Interviewer: How does an antibody grip a surface rich in asparagines and lysines? That is the problem posed by this site on the M protein trans-acting positive regulator (MGA) HTH domain-containing protein from Clostridium septicum.

The target sequence is: MFKENLLESSEKIEIEILKTLYINNGNFSKYNFCNELHISFPTLKLYIKNINMMFSNHCNGQASIHIIKETILLKYKTDISLDNFISIYRKFIKI

The starting heavy and light variable domains are: VH: EVQLVESGGGLVKPGGSLKLSCTASGFTFSTYAMSWVRQTPEKRLEWVAFILNDGGNSYYPDTVKGRFTISRDNAENTLYLQMSSLKSEDTAIYYCARERQGDADYWGLGTTLTVSS VL: DIQMTQSPSSLSASLGGRVTITCKASQDVREYLAWYQHKPGKGPRLLIHYASELAPGIPSRFSGSGSGRDYSFSISNLEPEDVATYYCLQVYDDMSFGAGTKLELK

Folding the sequences together gives this model.
């Protein structure tokens, strides 16, 4: 898709994390994220912090990502489609 | 239309082994984390195993660690619990549960394990 | 290991009435707390998750609240189908259940 191919590297990774968590119904392995994204766990934590700040600041805490042991957990309050969920996030990442 | 059907329970002597199965239908099994939870004769609920959607990561409480193994076959929509070195304290009804956003949102009817001399 | 102290252990109430059940966690569970209904011969049924959010298809006469270590669950307009045992569950660190509350009608 043309717009996604033009996104900055960090924003593309943030969207990939959200999509992966949504498709897997809110639970995904921290190790699989690090391996698949080719990043360290401290770097993954930074991406998660950024995602959580965007939802907290702009979406009334509608969604949040948590690290519980070896699991990355996505919580969101509204049953919405993947496209709409990603669209909400995209509105706030200034691209 | 979500269904989880446990099987394989029975009577086992202490020190024995048993494998439970859970067949899933009505949802895309391979995209959900799964868990086993048991209800003791005292009516307490206890988590006993958790496995991520791809089977690559599994977790256990200390009470069963090293004796129980959770596994899954995503091609057959089936969750397993291999239990060994069984103790009388393992007597319980064992439930298969689907995990969504960290919550067990659908549970089976359970299968009963009795560990008795 | 987070201990969940659920009270009361049993209670009896009249049709159409209201009951409240509490759970206290041994540490902050950040609202990662769920409430389940369990009837004999059936699997547990998720009623409330994230402390206060109704699960899909659950009537609004069920409610949950709380934060930190202190959580409450209430049923209003009690019906005969509400006779069950109710459990809280924290999912913040591992999973640990309260001991359960058996609800009976007078």
């Amino acid at each position: 898709m043309f717009k996604e191919n033009l996104l900055e590297s960090s924003e593309k990774i943030e969207i990939e994390i959200l999509k992966t968590l949504y498709i897997n119904n809110g639970n995904f392995s921290k190790y699989n994220f690090c391996n698949e994204l080719h990043i360290s766990f401290p770097t993954l934590k930074l991406y998660i912090k950024n995602i959580n700040m965007m939802f907290s600041n702009h979406c009334n805490g509608q969604a949040s990502i948590h690290i519980i042991k070896e699991t990355i957990l996505l919580k969101y309050k509204t049953d919405i489609s993947l496209d709409n969920f990603i669209s909400i996030y995209r509105k706030f990442i200034k691209i | 239309e979500v269904q989880l059907v446990e099987s394989g329970g029975g009577l086992v002597k202490p020190g024995g082994s048993l494998k439970l199965s859970c067949t899933a239908s009505g949802f895309t099994f391979s995209t959900y984390a799964m868990s086993w939870v048991r209800q003791t004769p005292e009516k307490r609920l206890e988590w006993v195993a958790f496995i991520l959607n791809d089977g690559g990561n599994s977790y256990y409480p200390d009470t069963v660690k090293g004796r129980f193994t959770i596994s899954r076959d995503n091609a057959e929509n089936t969750l397993y619990l291999q239990m060994s070195s069984l103790k009388s304290e393992d007597t319980a009804i064992y439930y298969c549960a689907r995990e969504r956003q960290g919550d067990a949102d659908y549970w089976g009817l359970g299968t009963t394990l009795t560990v008795s001399s | 290991d987070i201990q969940m102290t659920q009270s009361p252990s049993s209670l009896s109430a009249s049709l159409g009435g209201r009951v409240t059940i509490t759970c206290k966690a041994s540490q902050d569970v950040r609202e990662y707390l769920a409430w389940y209904q369990h009837k004999p011969g059936k699997g547990p049924r998720l009623l409330i998750h994230y402390a206060s959010e109704l699960a899909p298809g659950i009537p609004s006469r069920f409610s949950g609240s709380g934060s930190g270590r202190d959580y409450s669950f209430s049923i209003s307009n009690l019906e005969p189908e509400d006779v069950a045992t109710y459990y809280c569950l924290q999912v913040y660190d591992d999973m640990s259940f309260g001991a359960g509350t058996k609800l009976e009608l007078k």

Designer: Amides need well-placed hydrogen-bond partners, while lysines offer both a charged tip and a greasy stem. All structures and binding effects here are inferred by computation, not observed. Numbering runs sequentially along each chain.

Interviewer: What does heavy T31L do in CDR-H1?

Designer: It is predicted to be deleterious. Heavy T31 hydrogen-bonds to target N25 through both backbone and side chain, and the mutant has no reliable docked arrangement. Leucine lacks the hydroxyl that probably helps anchor the loop, so threonine stays.

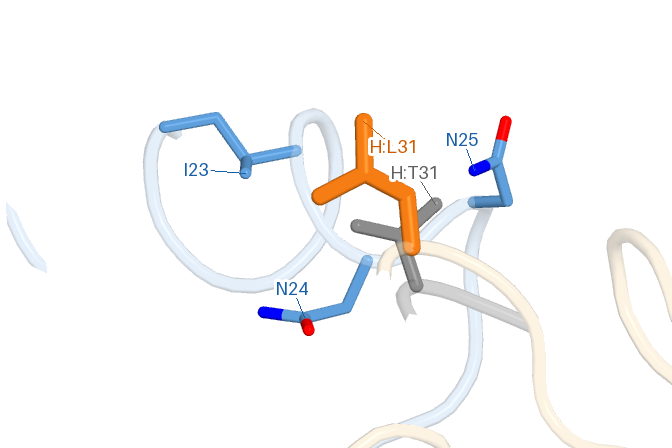
Heavy T31L near target I23, N24 and N25, with the old side chain gray, the new one orange and target residues blue. Each close-up shows one of several predicted models, with close polar atoms joined by dashes; some don't hold up in repeat predictions, and the text doesn't count them.

Interviewer: And light Y50S, in CDR-L2?

Designer: That is predicted to be beneficial. Tyrosine rests against target K77, whereas serine only grazes target K75. Elsewhere, the heavy G102 backbone gains a hydrogen bond to target N27, so removing the ring may let CDR-H3 settle better. This becomes the parent sequence.

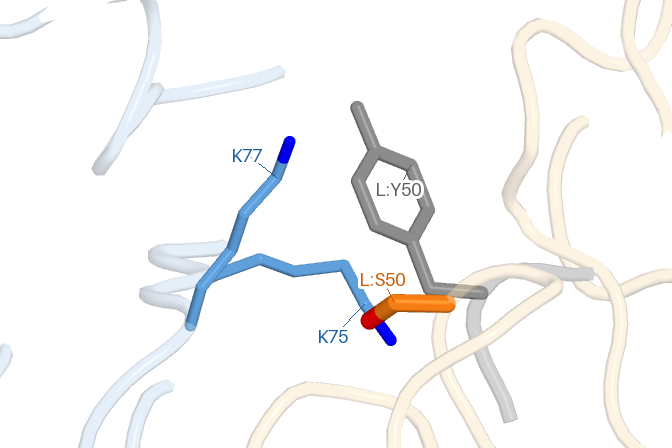
Light Y50S with target K75 and K77.

Interviewer: What about light S52D, in the same loop?

Designer: The prediction is neutral. Neither residue makes lasting contact with the target, so the added charge has no apparent partner. We keep serine.

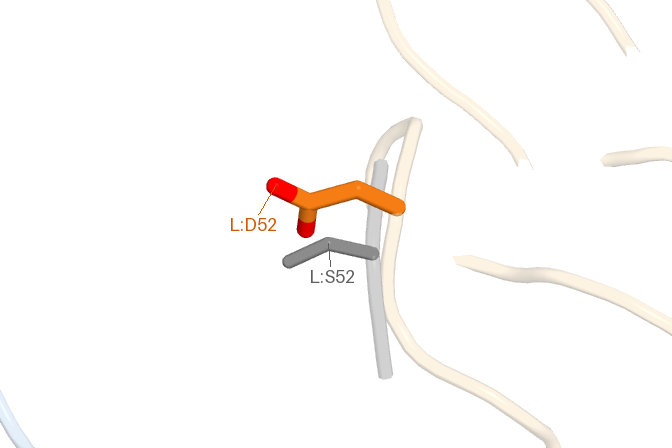
Light S52D, with no target residue close enough to draw.

Interviewer: How does light Y32F fare in CDR-L1?

Designer: It is predicted to be helpful. Tyrosine lies against target H66 and K75, and phenylalanine keeps those while also reaching I68 and L73. Without its hydroxyl, the ring seems to fit this hydrophobic patch better. It joins the parent sequence.

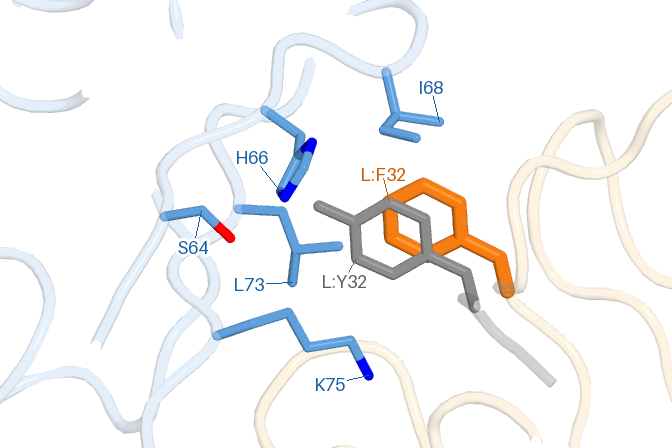
Light Y32F among target H66, I68, L73 and K75.

Interviewer: Suppose we combine heavy F50H + heavy G102P + light F32Y.

Designer: That mutant is predicted to be strongly deleterious and is dropped. In the parent sequence, heavy F50 brushes target N27 and T71, heavy G102 bonds to N27, and light F32 covers the hydrophobic patch. The mutant has no dependable placement. Proline lacks a backbone NH and constrains the loop, making it a suspect, but no mutation is isolated here.

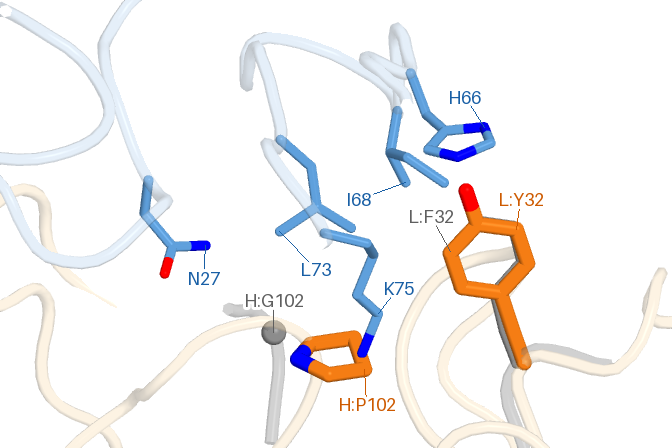
Light F32Y and heavy G102P laid onto the earlier design's pose, near target N27, H66, I68, L73 and K75.

Interviewer: What of heavy Y32Q + N53L + Q101M, spanning the heavy CDRs?

Designer: It is predicted to be very harmful, so the parent sequence stands. Heavy Y32 bonds to target N25, heavy N53 to N24, and heavy Q101 to N25, K75 and Y76. With all of them replaced, the binding geometry becomes uncertain. Disrupting that polar network is a plausible cause, though the blame cannot be divided.

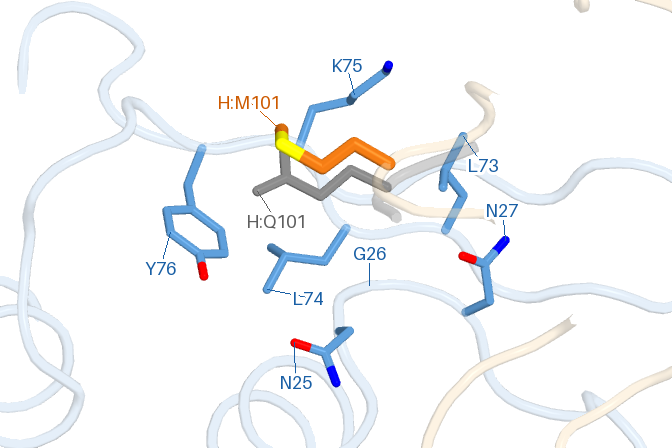
Heavy Q101M laid onto the earlier design's pose, near target N25, K75 and Y76.

Interviewer: What happens with light D93N in CDR-L3?

Designer: It is predicted to be harmless, without any gain. A salt bridge to target K69 dwindles to a glancing touch. Neighboring light D94 can also pair with that lysine, which may explain the tolerance. Aspartate remains.

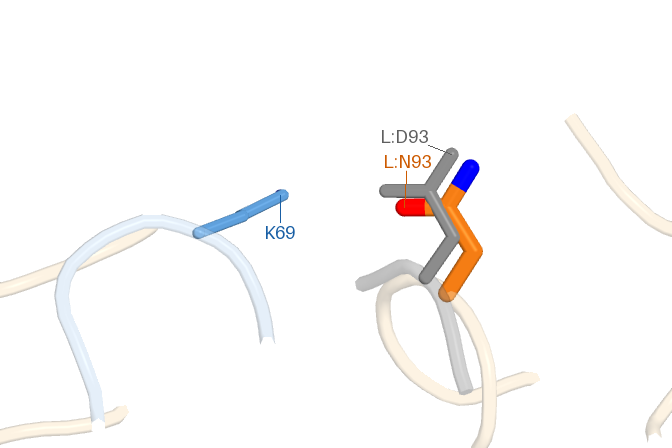
Light D93N beside target K69.

Interviewer: And heavy Y32D, in CDR-H1?

Designer: A strongly deleterious effect is predicted. The tyrosine both hydrogen-bonds to target N25 and lies against it, while the mutant finds no trustworthy fit. Aspartate can accept hydrogen bonds, but it is short and charged, and probably cannot replace the ring's reach and surface. Tyrosine stays.

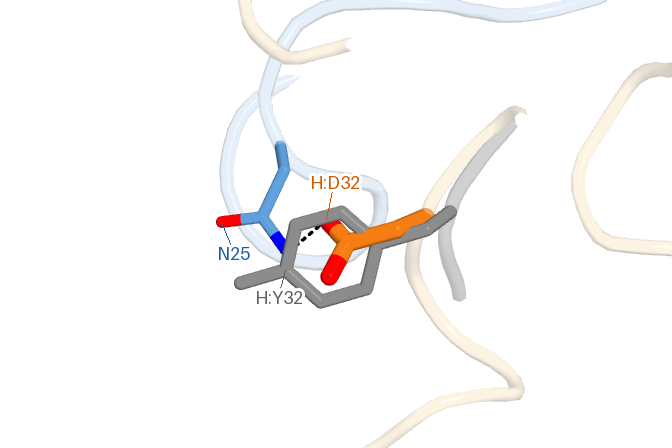
Heavy Y32D beside target N25.

Interviewer: How about lengthening an amide in CDR-H2, with heavy N53Q?

Designer: That comes out neutral in the predictions. Asparagine bonds to target N24, and glutamine bonds to the backbone of N24 and N27. Either amide apparently finds a partner, and the parent sequence is unchanged.

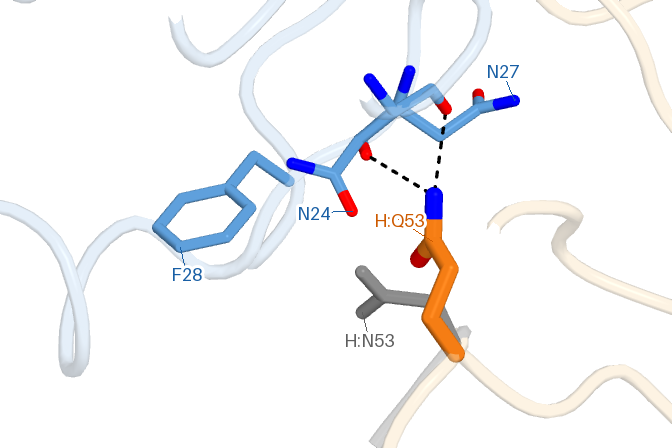
Heavy N53Q with target N24, N27 and F28.

Interviewer: What does heavy N53L + heavy D103N + light D94N give?

Designer: It is predicted to be harmful and is set aside. Heavy L53 leans on target N24 and N27 in place of the hydrogen bond. In CDR-H3, heavy N103 loses the salt bridge to target K75, and in CDR-L3, light N94 reduces the bridge with K69 to a hydrogen bond. Weaker charge pairing could explain it, but the leucine may contribute too.

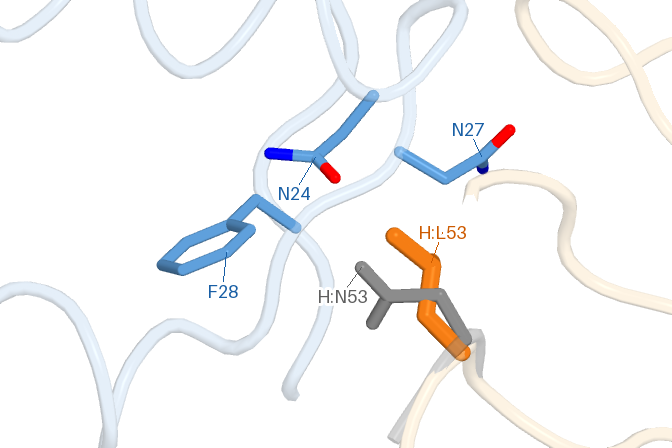
Heavy N53L with target N24, N27 and F28.

Interviewer: Does heavy Y59F, in CDR-H2, change anything?

Designer: It is predicted to be neutral. Tyrosine skims target K69, while phenylalanine sits against E70. The hydroxyl seems to contribute little in this parent sequence, which keeps its tyrosine.

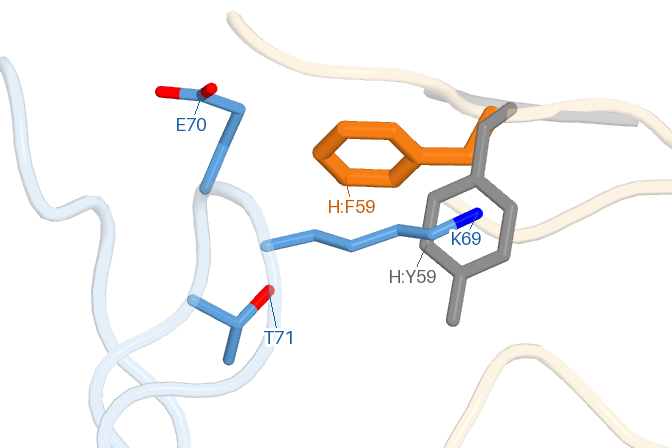
Heavy Y59F near target K69, E70 and T71.

Interviewer: And nearby, heavy N57T?

Designer: The mutation is predicted to be beneficial and is carried forward. Asparagine's hydrogen bond to target S29 disappears, and threonine makes only faint contact with E70. Heavy Y59 gains a hydrogen bond to target T71, although light F32 slips off L73. The benefit may come from how the neighboring tyrosine now sits.

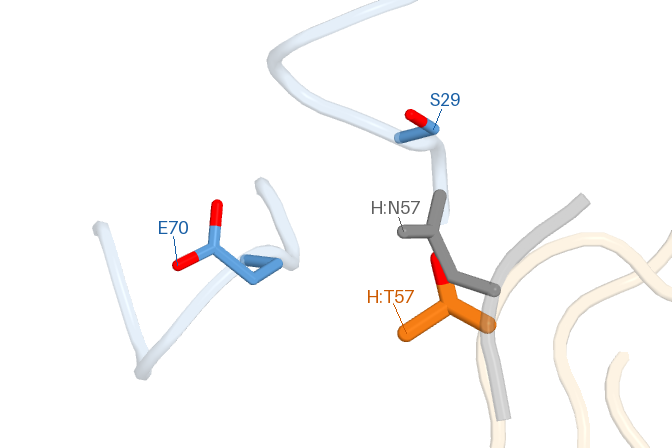
Heavy N57T with target S29 and E70.

Interviewer: What is the effect of light E53S in CDR-L2?

Designer: It is predicted to be harmless, but no improvement. Glutamate lies against target K77 without a salt bridge, and serine loses that contact. The contact appears dispensable, though the mutant is not adopted.

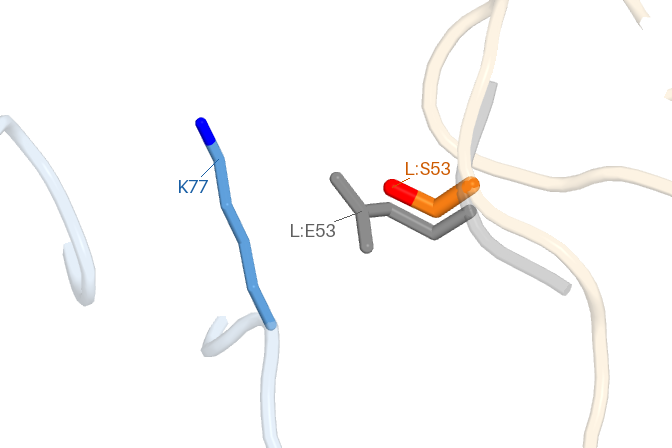
Light E53S near target K77.

Interviewer: And light Y92F, in CDR-L3?

Designer: Neutral is the prediction. Either ring only just reaches target I68. Light D93 picks up a salt bridge to target K69 without an overall gain, so tyrosine is retained.

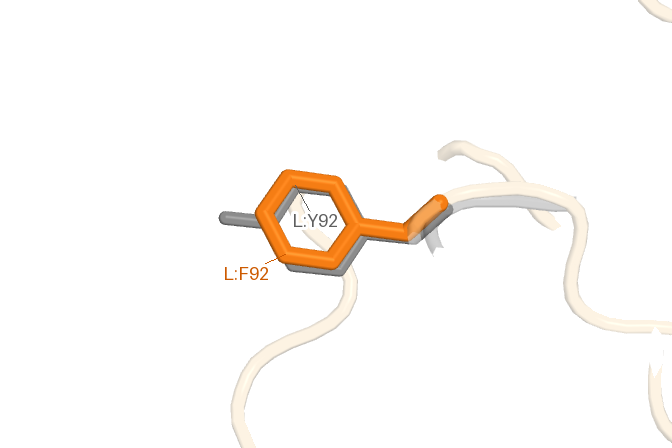
Light Y92F, with no target residue close enough to draw.

Interviewer: What if CDR-H3 takes heavy D103Y?

Designer: That is predicted to be severely harmful. The salt bridge to target K75 gives way to marginal contact. Heavy Q101 also loses its hold on K75 and on the Y76 backbone, and its new bond to Y76 and heavy Y59's contact with E70 do not compensate. Since asparagine also loses the bridge, the charge probably matters, and the ring's bulk may add to the damage. Aspartate stays.

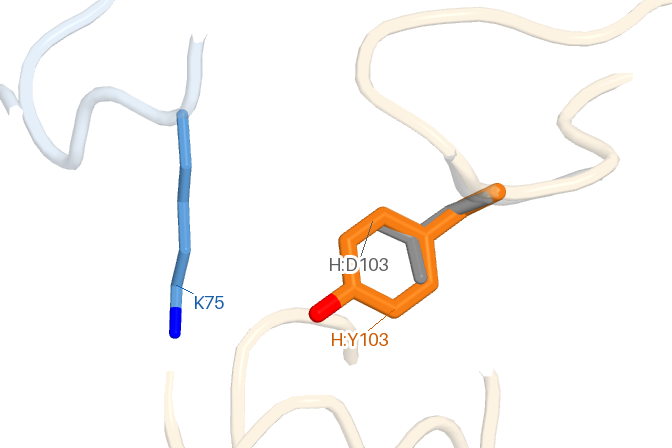
Heavy D103Y beside target K75.

Interviewer: How does heavy G56I + heavy E99N + light E53S perform?

Designer: It is predicted to be helpful and becomes the parent sequence. Heavy position 56, in CDR-H2, has no stable target contact either way, and heavy 99, in CDR-H3, remains on the fringe of target N25 and N27. Light S53 has a weaker touch on target K77 than glutamate does.

Elsewhere, heavy Y59 gains a bond to the target T71 backbone, heavy G102 regains its bond to N27, and light F32 returns to L73, while heavy D54 loses its bond to N32. The effect looks indirect. Light E53S alone is predicted to be neutral, which points toward the heavy mutations or the combination.

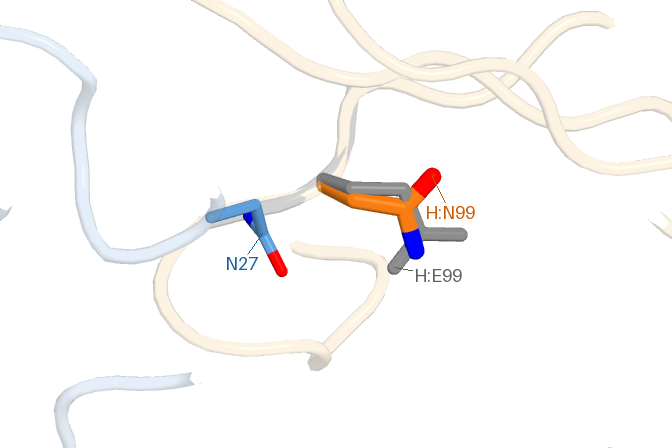
Heavy E99N near target N27.

Interviewer: What about heavy G102S, in CDR-H3?

Designer: It is predicted to be neutral. Glycine's backbone bond to target N27 is exchanged for serine's contact with L73 and hydrogen bond to K75. Meanwhile, heavy Q101 loses its backbone bond to K75, and light F32 leaves I68 and L73. The gains and losses seem to cancel, and glycine is kept.

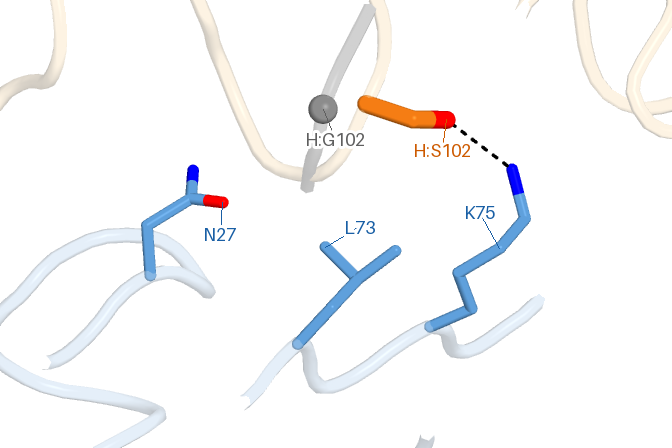
Heavy G102S with target N27, L73 and K75.

Interviewer: Which design is best overall?

Designer: The one carrying heavy G56I + N57T + E99N and light Y32F + Y50S + E53S. It is predicted to be far better than the start, with a confidently modelled interface.

Its sequence is: VH: EVQLVESGGGLVKPGGSLKLSCTASGFTFSTYAMSWVRQTPEKRLEWVAFILNDGITSYYPDTVKGRFTISRDNAENTLYLQMSSLKSEDTAIYYCARNRQGDADYWGLGTTLTVSS VL: DIQMTQSPSSLSASLGGRVTITCKASQDVREFLAWYQHKPGKGPRLLIHSASSLAPGIPSRFSGSGSGRDYSFSISNLEPEDVATYYCLQVYDDMSFGAGTKLELK

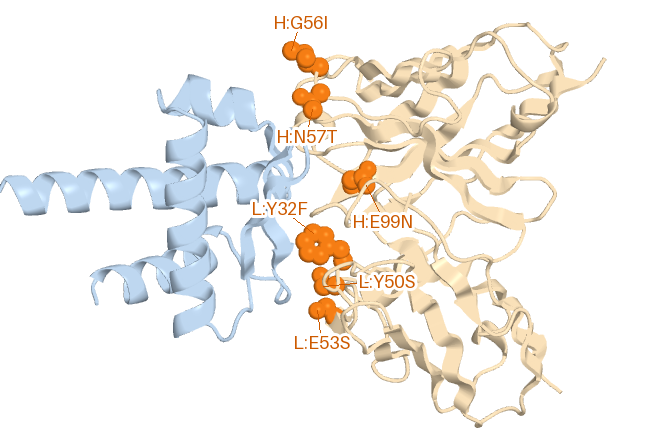
The whole final complex, with the target pale blue, the binder pale orange and side chains that differ from the start as orange spheres.

Interviewer: So what does this target want from a binder?

Designer: The predictions favor a polar core around target N25, held by heavy T31, Y32 and Q101. That glutamine also engages target K75 and Y76, while heavy R100 reaches Y76 and D79. An amide at heavy 53 suits target N24, and a small residue at heavy 102 fits near N27.

They also favor acids facing the lysines, especially heavy D103 at target K75, with light D94 at K69. Phenylalanine at light 32 suits the patch formed by target H66, I68, L73 and K75. Around the edges, serine at light 50 and threonine at heavy 57 are preferred, with heavy Y59 bonding to target T71.

The predictions argue against leucine at heavy 31, aspartate at heavy 32 and tyrosine at heavy 103. Proline at heavy 102 and removing several polar contacts at once also look risky, though that evidence comes only from combined mutations.